The target was the flagellar protein FliT from Pseudoalteromonas, or possibly one domain of it: MVDIDGLFVKLDDATKAIEQEEYGKAQEGIVAISELLHAIEQHQWVEHQEKMVRFEQAFRTLLTQVAQAKEQTKDQLGTFRRNTGKLKAYRANL

The starting antibody Fv, numbered sequentially along each chain (only binder residues carry VH or VL): VH: QVQLQQPGAELVKPGTSMKLSCKASGYISDDDDFHWVKQRPGQGLEWIGMIDVDDGETKYNENFKSKATLTVDKSSSTAYMQFSSLTSEDSAVYYCVRVDGSSIFGFSRKEYWGQGTTLTVSS VL: DIVLTQSPASLAVSLGQRATISCRASESIKKRNVNYLHWYQQKPGQPPKLLIFRAVLRASGIPVRFSGSGSRTDFTLTINPVEADDVATYYCHQDFKLPYTFGSGTKLEIK

Co-folded model of the target and the binder:
Amino acid sequence: MVDIDGLFVKLDDATKAIEQEEYGKAQEGIVAISELLHAIEQHQWVEHQEKMVRFEQAFRTLLTQVAQAKEQTKDQLGTFRRNTGKLKAYRANL
Amino acid sequence: QVQLQQPGAELVKPGTSMKLSCKASGYISDDDDFHWVKQRPGQGLEWIGMIDVDDGETKYNENFKSKATLTVDKSSSTAYMQFSSLTSEDSAVYYCVRVDGSSIFGFSRKEYWGQGTTLTVSS
Amino acid sequence: DIVLTQSPASLAVSLGQRATISCRASESIKKRNVNYLHWYQQKPGQPPKLLIFRAVLRASGIPVRFSGSGSRTDFTLTINPVEADDVATYYCHQDFKLPYTFGSGTKLEIK
């Protein structure tokens, strides 16, 4: 069972890492979120649908922050930054 | 509220080419896709193809590749389907469908369907 | 192409009873834990309306009496209890593999 509330904690941690310019930590957190999302079972989706919609909205805020990160950060944010300007590219890599 | 405007009916002669329009109210997002769906009277639904609003990339059902060309004009918020050389087999209702691209992980899904254009190809 | 086979082709149900509609895909339409199977309702003279997406999730504004289940190749739409407003044709649809396809439809009537 994936801990759905734990996803929000990881999102908050990644957001704080971006705000503190700790981009390696942020990227690791985002990868961990993607792995957890792949493990969510169908019955959890049904049970937590509204919560997951809110998670999605909050995650979009994080993607905006990454897209706006200063030029000097692109080495640490690599492929993640290249994809955050277009949701379709990000979804394709999930 | 109406999100997509399509002409209600079009009557054309065989062998002509024409372009069906699908105008979105307001701004369309680069994250959205437009799809087109055919439905003959009293029959089921056929997917024709789709177009990426961002870069204009298209994907077609093989059965429609030689028949239809999809385009989108961001400045007018309008998607188009161009027919080549119409026949009576093309008589049907044609729906445009705007698929909202804002759901990153697929926990929501928003689709806007036009009311459909009834195309009649008759000599 | 992925063929979606719906059964039954038509169904008559008394008000307040349960309706069950089946959709079988010719190959699995699951990737990871996501099933790319969607259910639509269509009334005469209207475009299709999304009811259920990803096999199990209700679209916004859809009453809880509509539910979906199933995985991989076998999927079910359940309407419980059936109301008069539910008279329509129901289609399953897959967007897993090009070309995207629809089932042949199931017509629901009140007996």

All structures were predicted, and all outcomes were computed from their interfaces rather than measured.

The first trial, VH S102F + VH I104P + VH F107A + VL F53Y, was predicted to strengthen binding and became the template. In CDR-H3, VH F102 added packing against R60 and L87, while VH P104 rested against E56 and R91. VH A107 gave up L37 but kept W45, M52, V53 and E56, gaining a backbone hydrogen bond to E56. The hydroxyl of framework residue VL Y53 turned a glancing contact with Q49 into a hydrogen bond. No single edit could be credited.

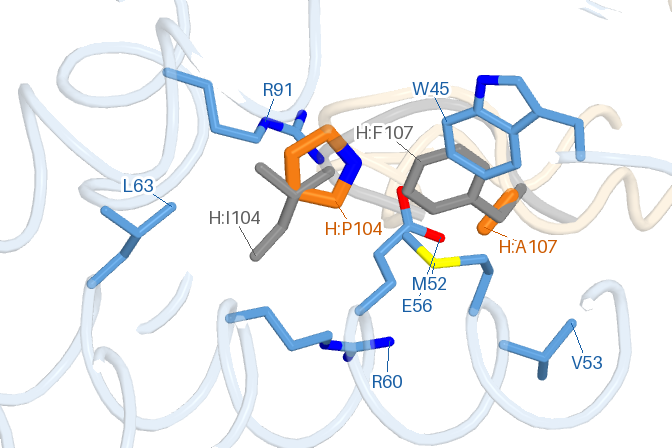
VH F107A and VH I104P near W45, E56 and R60, with old side chains gray, new ones orange and target residues blue. Only one of the repeated predictions is pictured each time, with dashes for its possible hydrogen bonds; the text goes by what most predictions agree on, which may be fewer bonds.

VL R32K + VL Y53F + VL A55S + VL L57I came out far behind in the prediction. In CDR-L1, VL K32 still touched H38 but lacked the arginine's hydrogen bond. Removing the VL Y53 hydroxyl forfeited the bond to Q49, and in CDR-L2 the differently branched VL I57 no longer reached V46. Chemically conservative edits had together removed several specific contacts.

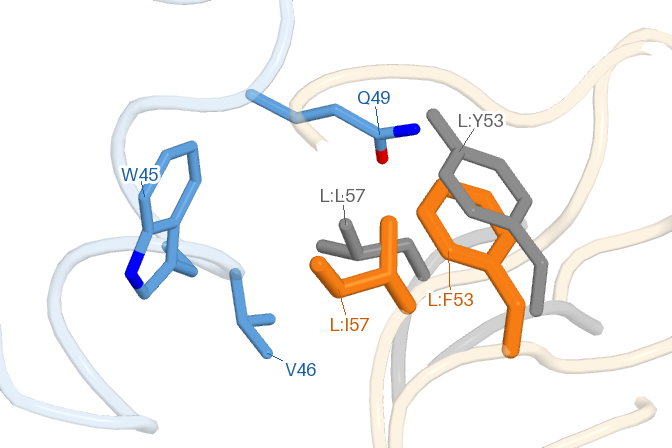
VL L57I and VL Y53F beside W45, V46 and Q49.

With VH G106R + VH S108K + VL N33L + VL A55Y, the modelled interface deteriorated sharply. The binder could not be placed reliably, so the new contacts were unknown. Previously, the VH G106 backbone had bonded to E56, and VL N33 to the backbone of H38. Arginine may have crowded the first site, and a leucine side chain cannot form hydrogen bonds.

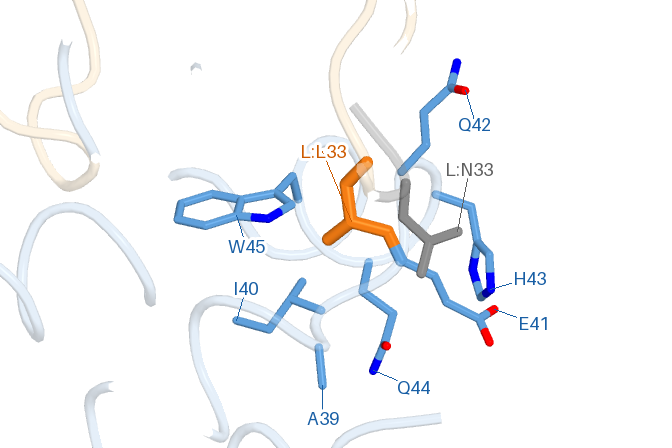
VL N33L near A39, I40 and Q42.

VH F102Y + VH S108E left predicted binding essentially unchanged, and the template stayed. VH Y102 kept the phenylalanine's contacts and added L63. VH E108 packed against V53 but brought a negative charge close to E56, so added packing and repulsion may have offset each other.

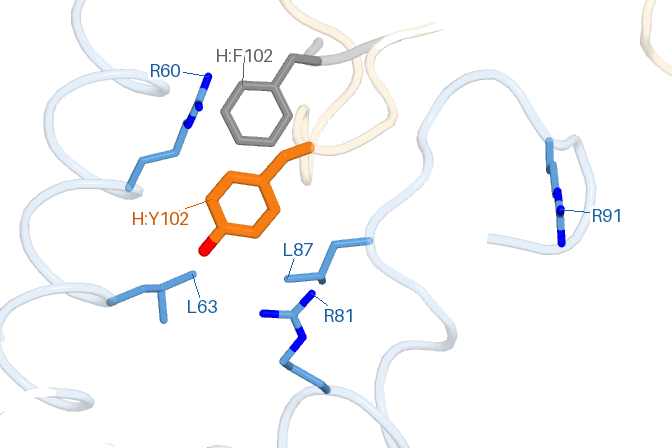
VH F102Y among R60, L63 and L87.

A large predicted loss followed VH D52R + VH G106R + VH A107M + VL R54F. In CDR-H2, the charge reversal replaced a salt bridge to K88 with an arginine close to the positive K88 and R91. The binder shifted: VH R106 turned to I40 and W45, and the backbone bonds from VH positions 105–107 to E56 disappeared. VL F54 also lost the arginine's packing with W45.

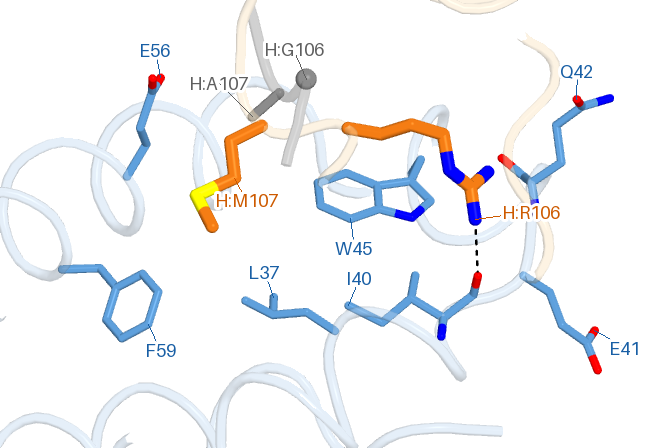
VH A107M and VH G106R near I40, W45 and E56.

VH P104Q + VH S108D was computed to be unfavorable. Where proline had nestled against E56 and R91, glutamine only grazed R91 and A92. VH D108 gained V53 and a backbone bond to E56, but the binder moved, and VH S103 and VH F105 lost their bonds to E56. Proline's rigid ring may have helped hold the loop in place.

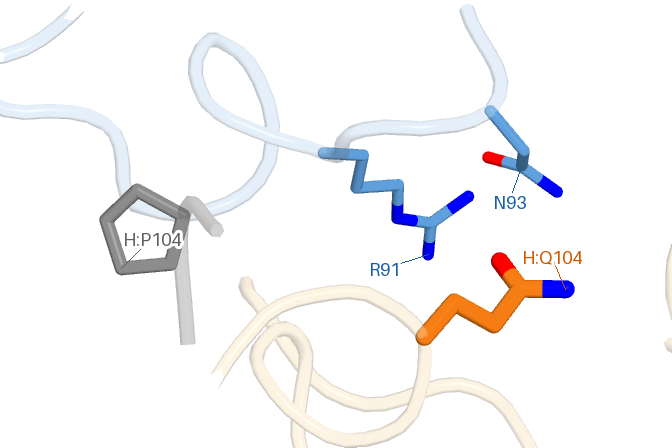
VH P104Q near R91 and N93, with the old binder overlaid on the new pose.

The pair VH G106P + VL A55G was predicted to weaken binding. VH P106 lay against L37 and H38 in a displaced binder, and the glycine's bond to E56 was gone, as was that of VH F105. Proline has no backbone NH to offer a carboxylate, a plausible cause. VL G55 gave up only a faint contact with Q42.

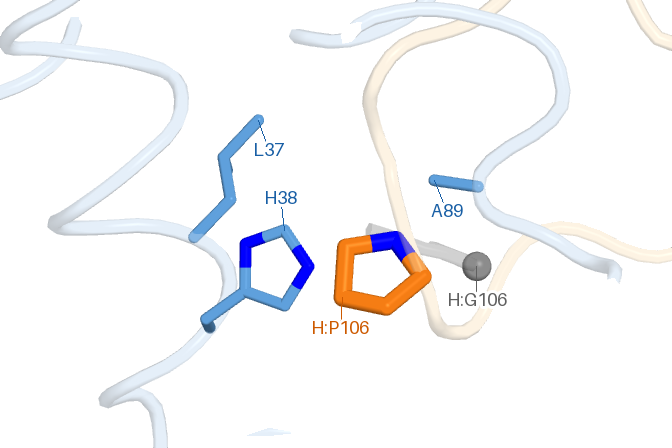
VH G106P near L37 and H38, with the old binder superimposed on the new pose.

VH D30T + VL L57F fell far behind the template in the prediction. In CDR-H1, threonine lost the aspartate's marginal contact with K88, while VL F57 met W45, V46 and Q49 just as leucine had. These contacts did not explain so large a drop.

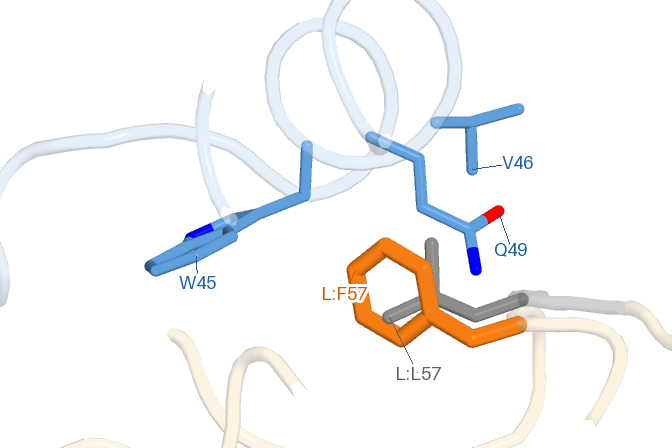
VL L57F against W45, V46 and Q49.

For VL A55G + VL L57Y, the result was a large predicted loss. Tyrosine kept W45 and Q49 but missed V46. Nearby, VL Y53 lost its bond to Q49, and both VL R54 and VH A107 came away from W45. The larger ring may have disturbed this patch, and new salt bridges to R60 did not compensate.

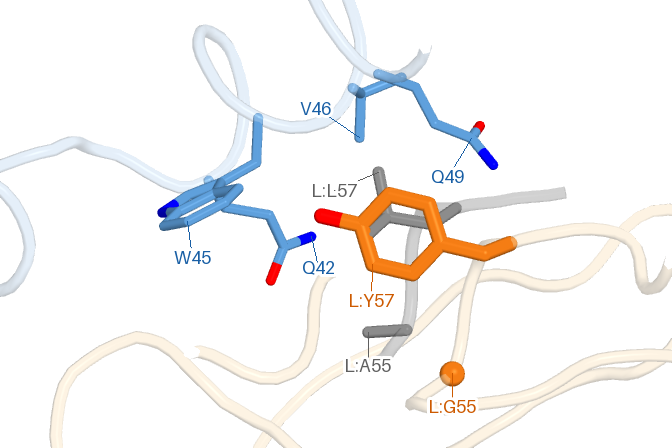
VL L57Y and VL A55G near Q42, W45, V46 and Q49.

VH D30Y + VH A107H was computed to be strongly unfavorable. VH Y30 found no lasting partner. VH H107 retained M52 and V53 but lost W45 and the backbone bond to E56. The binder shifted and VH F105 also lost its E56 bond, suggesting that the ring fitted this loop position poorly.

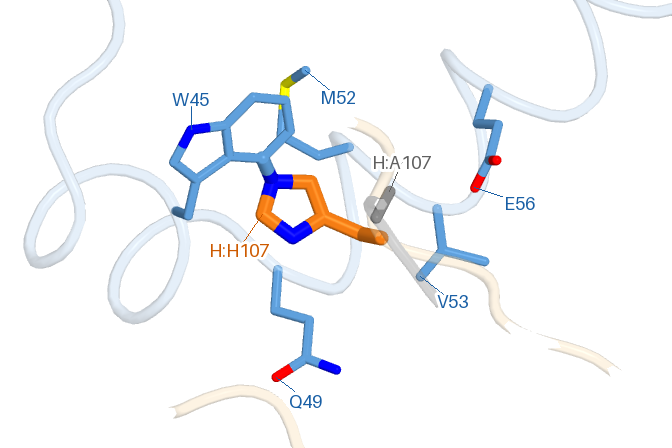
VH A107H near W45, M52, V53 and E56.

VH F102S + VL R58K brought a predicted gain and became the new template. The restored serine still touched R60 but gave up L87 and the backbone bond to R60. Meanwhile VH P104 gained R60 and Y90, and VH D31 regained L87, perhaps because the smaller residue let its neighbors settle closer. VL K58 kept the backbone bond to Q49. Neither edit was tested alone.

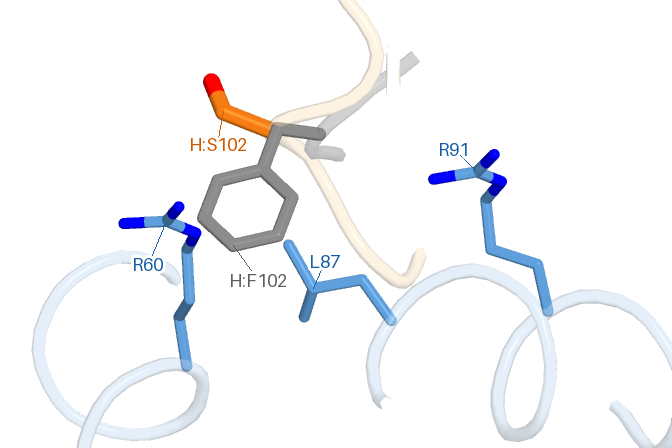
VH F102S near R60, L87 and R91.

The modelled interface deteriorated greatly with VL N33I + VL L57S, and no dependable binding arrangement emerged. VL N33 had bonded to the H38 backbone, and VL L57 had covered W45, V46 and Q49. Replacing a polar amide with a hydrocarbon, and a hydrophobic side chain with a small polar one, probably undermined both sites.

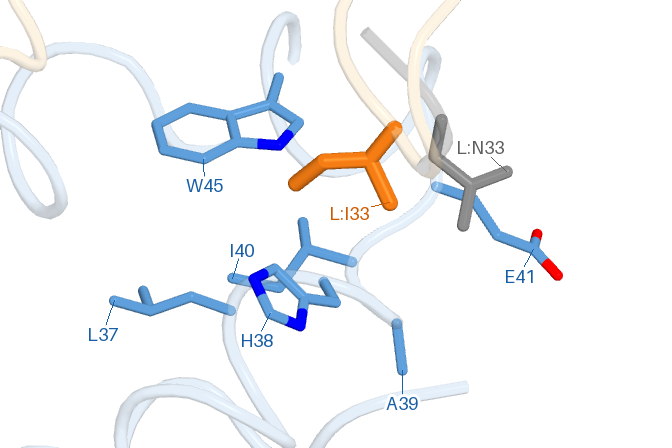
VL N33I near H38, A39 and I40, with the variant overlaid on the earlier design's pose.

VH S102A + VL A55W came out behind in the prediction. Alanine kept R60 and added a backbone bond to it. Tryptophan pressed against Q42, which VL A55 had only brushed, but VL N35 lost its hydrogen bond to Q42 and VH A107 lost W45. The bulky ring may have displaced more useful contacts than it made.

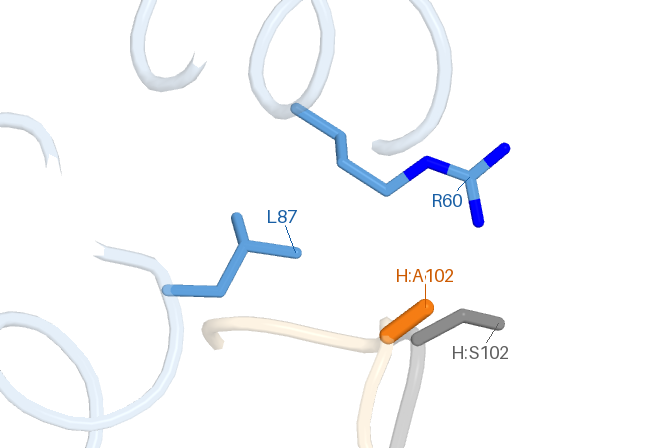
VH S102A beside R60 and L87.

Binding was predicted to weaken with VH D31E + VH G101A + VL R32T + VL L57F. VH E31 kept L87, but VH A101 traded a backbone bond to R91 for packing against K88. The short VL T32 merely touched H38, whereas arginine had hydrogen-bonded to both H38 and the L94 backbone. This time VL F57 missed V46.

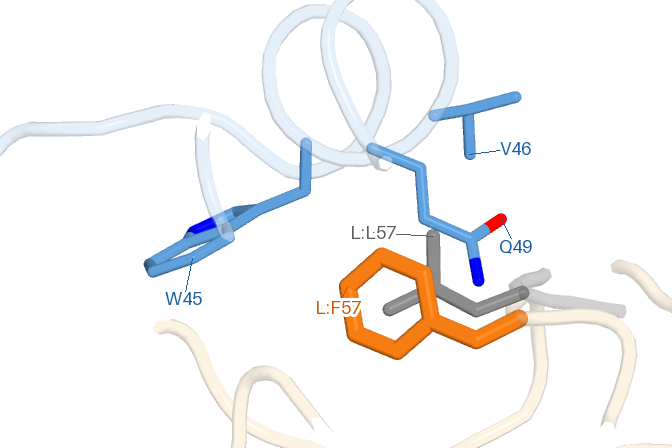
VL L57F beside W45, V46 and Q49.

VH D31W + VH D52Y gave a predicted loss. Tryptophan extended beyond L87 to R60, L63 and the R91 backbone. However, VH Y52 could only lie against K88 without the aspartate's salt bridge, and VH D33 lost its own bridge to that lysine. VH D55 and VH E57 paired with K88 instead, apparently an inadequate substitute.

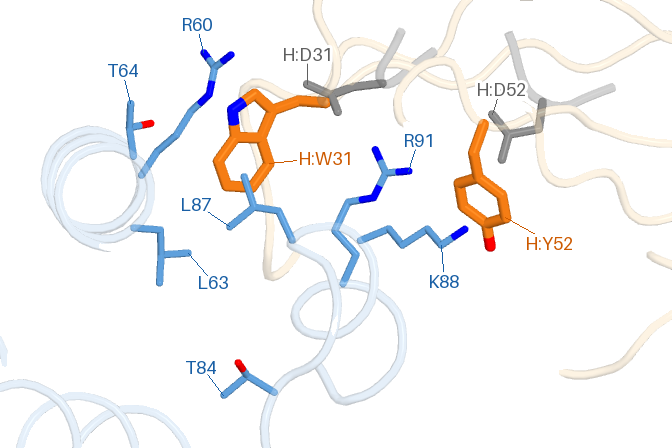
VH D31W and VH D52Y near R60, L63, L87 and K88.

The computed effect of VH D30A + VH S103T + VH F105I + VL R54Y was unfavorable. VH A30 lost the backbone bond to K88, and VH T103 touched E56 without serine's hydrogen bond. The smaller VH I105 kept most of the phenylalanine's hydrophobic partners but not M52, and VL Y54 left W45. Any of these losses could have contributed.

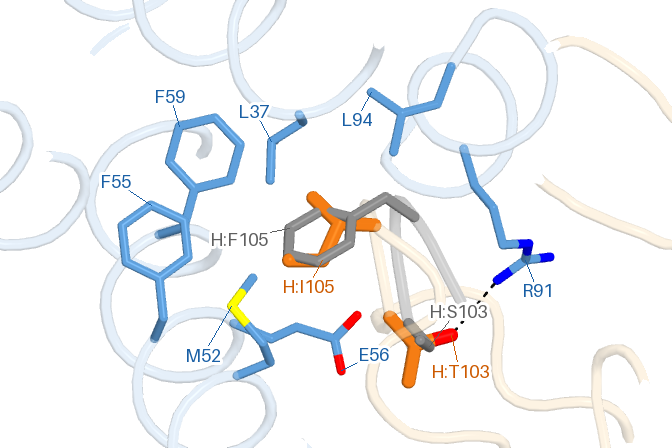
VH F105I and VH S103T near L37, M52, F55, E56 and F59.

VH D31M + VH A107R was predicted to weaken binding substantially. Methionine added K88 and R91 to the existing L87 contact. Arginine, though, made no stable contact where alanine had met W45, M52, V53 and E56, and VH P104 came away from R60 and L87. A long, charged side chain seemed ill suited to this largely hydrophobic patch, despite the nearby E56.

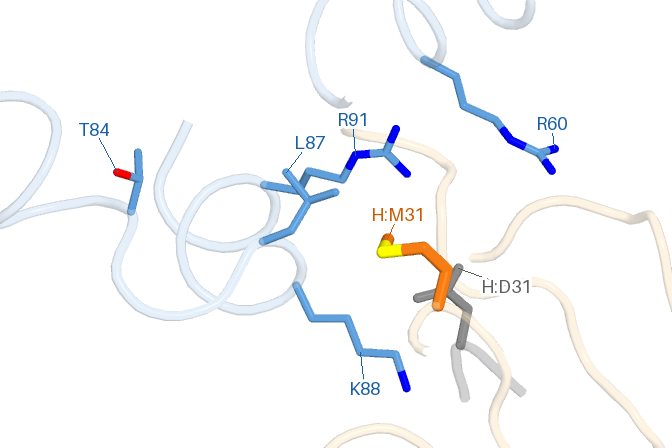
VH D31M near L87, K88 and R91.

The best design overall was the template established by VH F102S + VL R58K. It came out ahead of the start with a confidently predicted interface, and its net edits were VH I104P + VH F107A + VL F53Y + VL R58K.

Its sequence was: VH: QVQLQQPGAELVKPGTSMKLSCKASGYISDDDDFHWVKQRPGQGLEWIGMIDVDDGETKYNENFKSKATLTVDKSSSTAYMQFSSLTSEDSAVYYCVRVDGSSPFGASRKEYWGQGTTLTVSS VL: DIVLTQSPASLAVSLGQRATISCRASESIKKRNVNYLHWYQQKPGQPPKLLIYRAVLKASGIPVRFSGSGSRTDFTLTINPVEADDVATYYCHQDFKLPYTFGSGTKLEIK

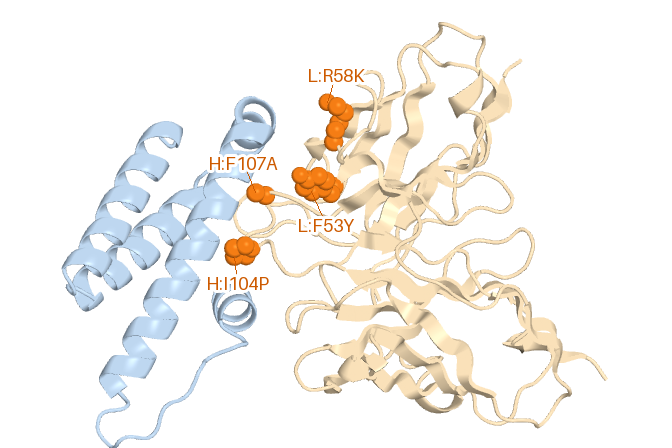
The final complex, with the target pale blue, the binder pale orange and side chains differing from the start as orange spheres.

Because edits always came in groups, preferences at single positions remained inferences. The predictions favored a CDR-H3 that gripped E56 through the VH S103 hydroxyl and the backbone of VH positions 105–108, with glycine at VH 106 and a small alanine at VH 107. Large hydrophobic bulk belonged at VH F105, against L37, W45, M52, F55 and F59. A rigid VH P104 covered R60, L63, L87 and Y90, beside a small VH S102.

Around this core, the predictions favored the acidic VH D33 and VH D52 opposite K88, and hydrogen-bonding side chains at VL R32 and VL N33 for H38, VL N35 for Q42 and VL Y53 for Q49. Leucine at VL 57 suited W45 and V46. They disfavored designs with arginine or proline at VH 106, larger residues at VH 107, no acid at VH 52, hydrophobic residues at VL 33, or replacements for VL L57. Extra packing did not pay in these models when it came at the expense of the established polar contacts.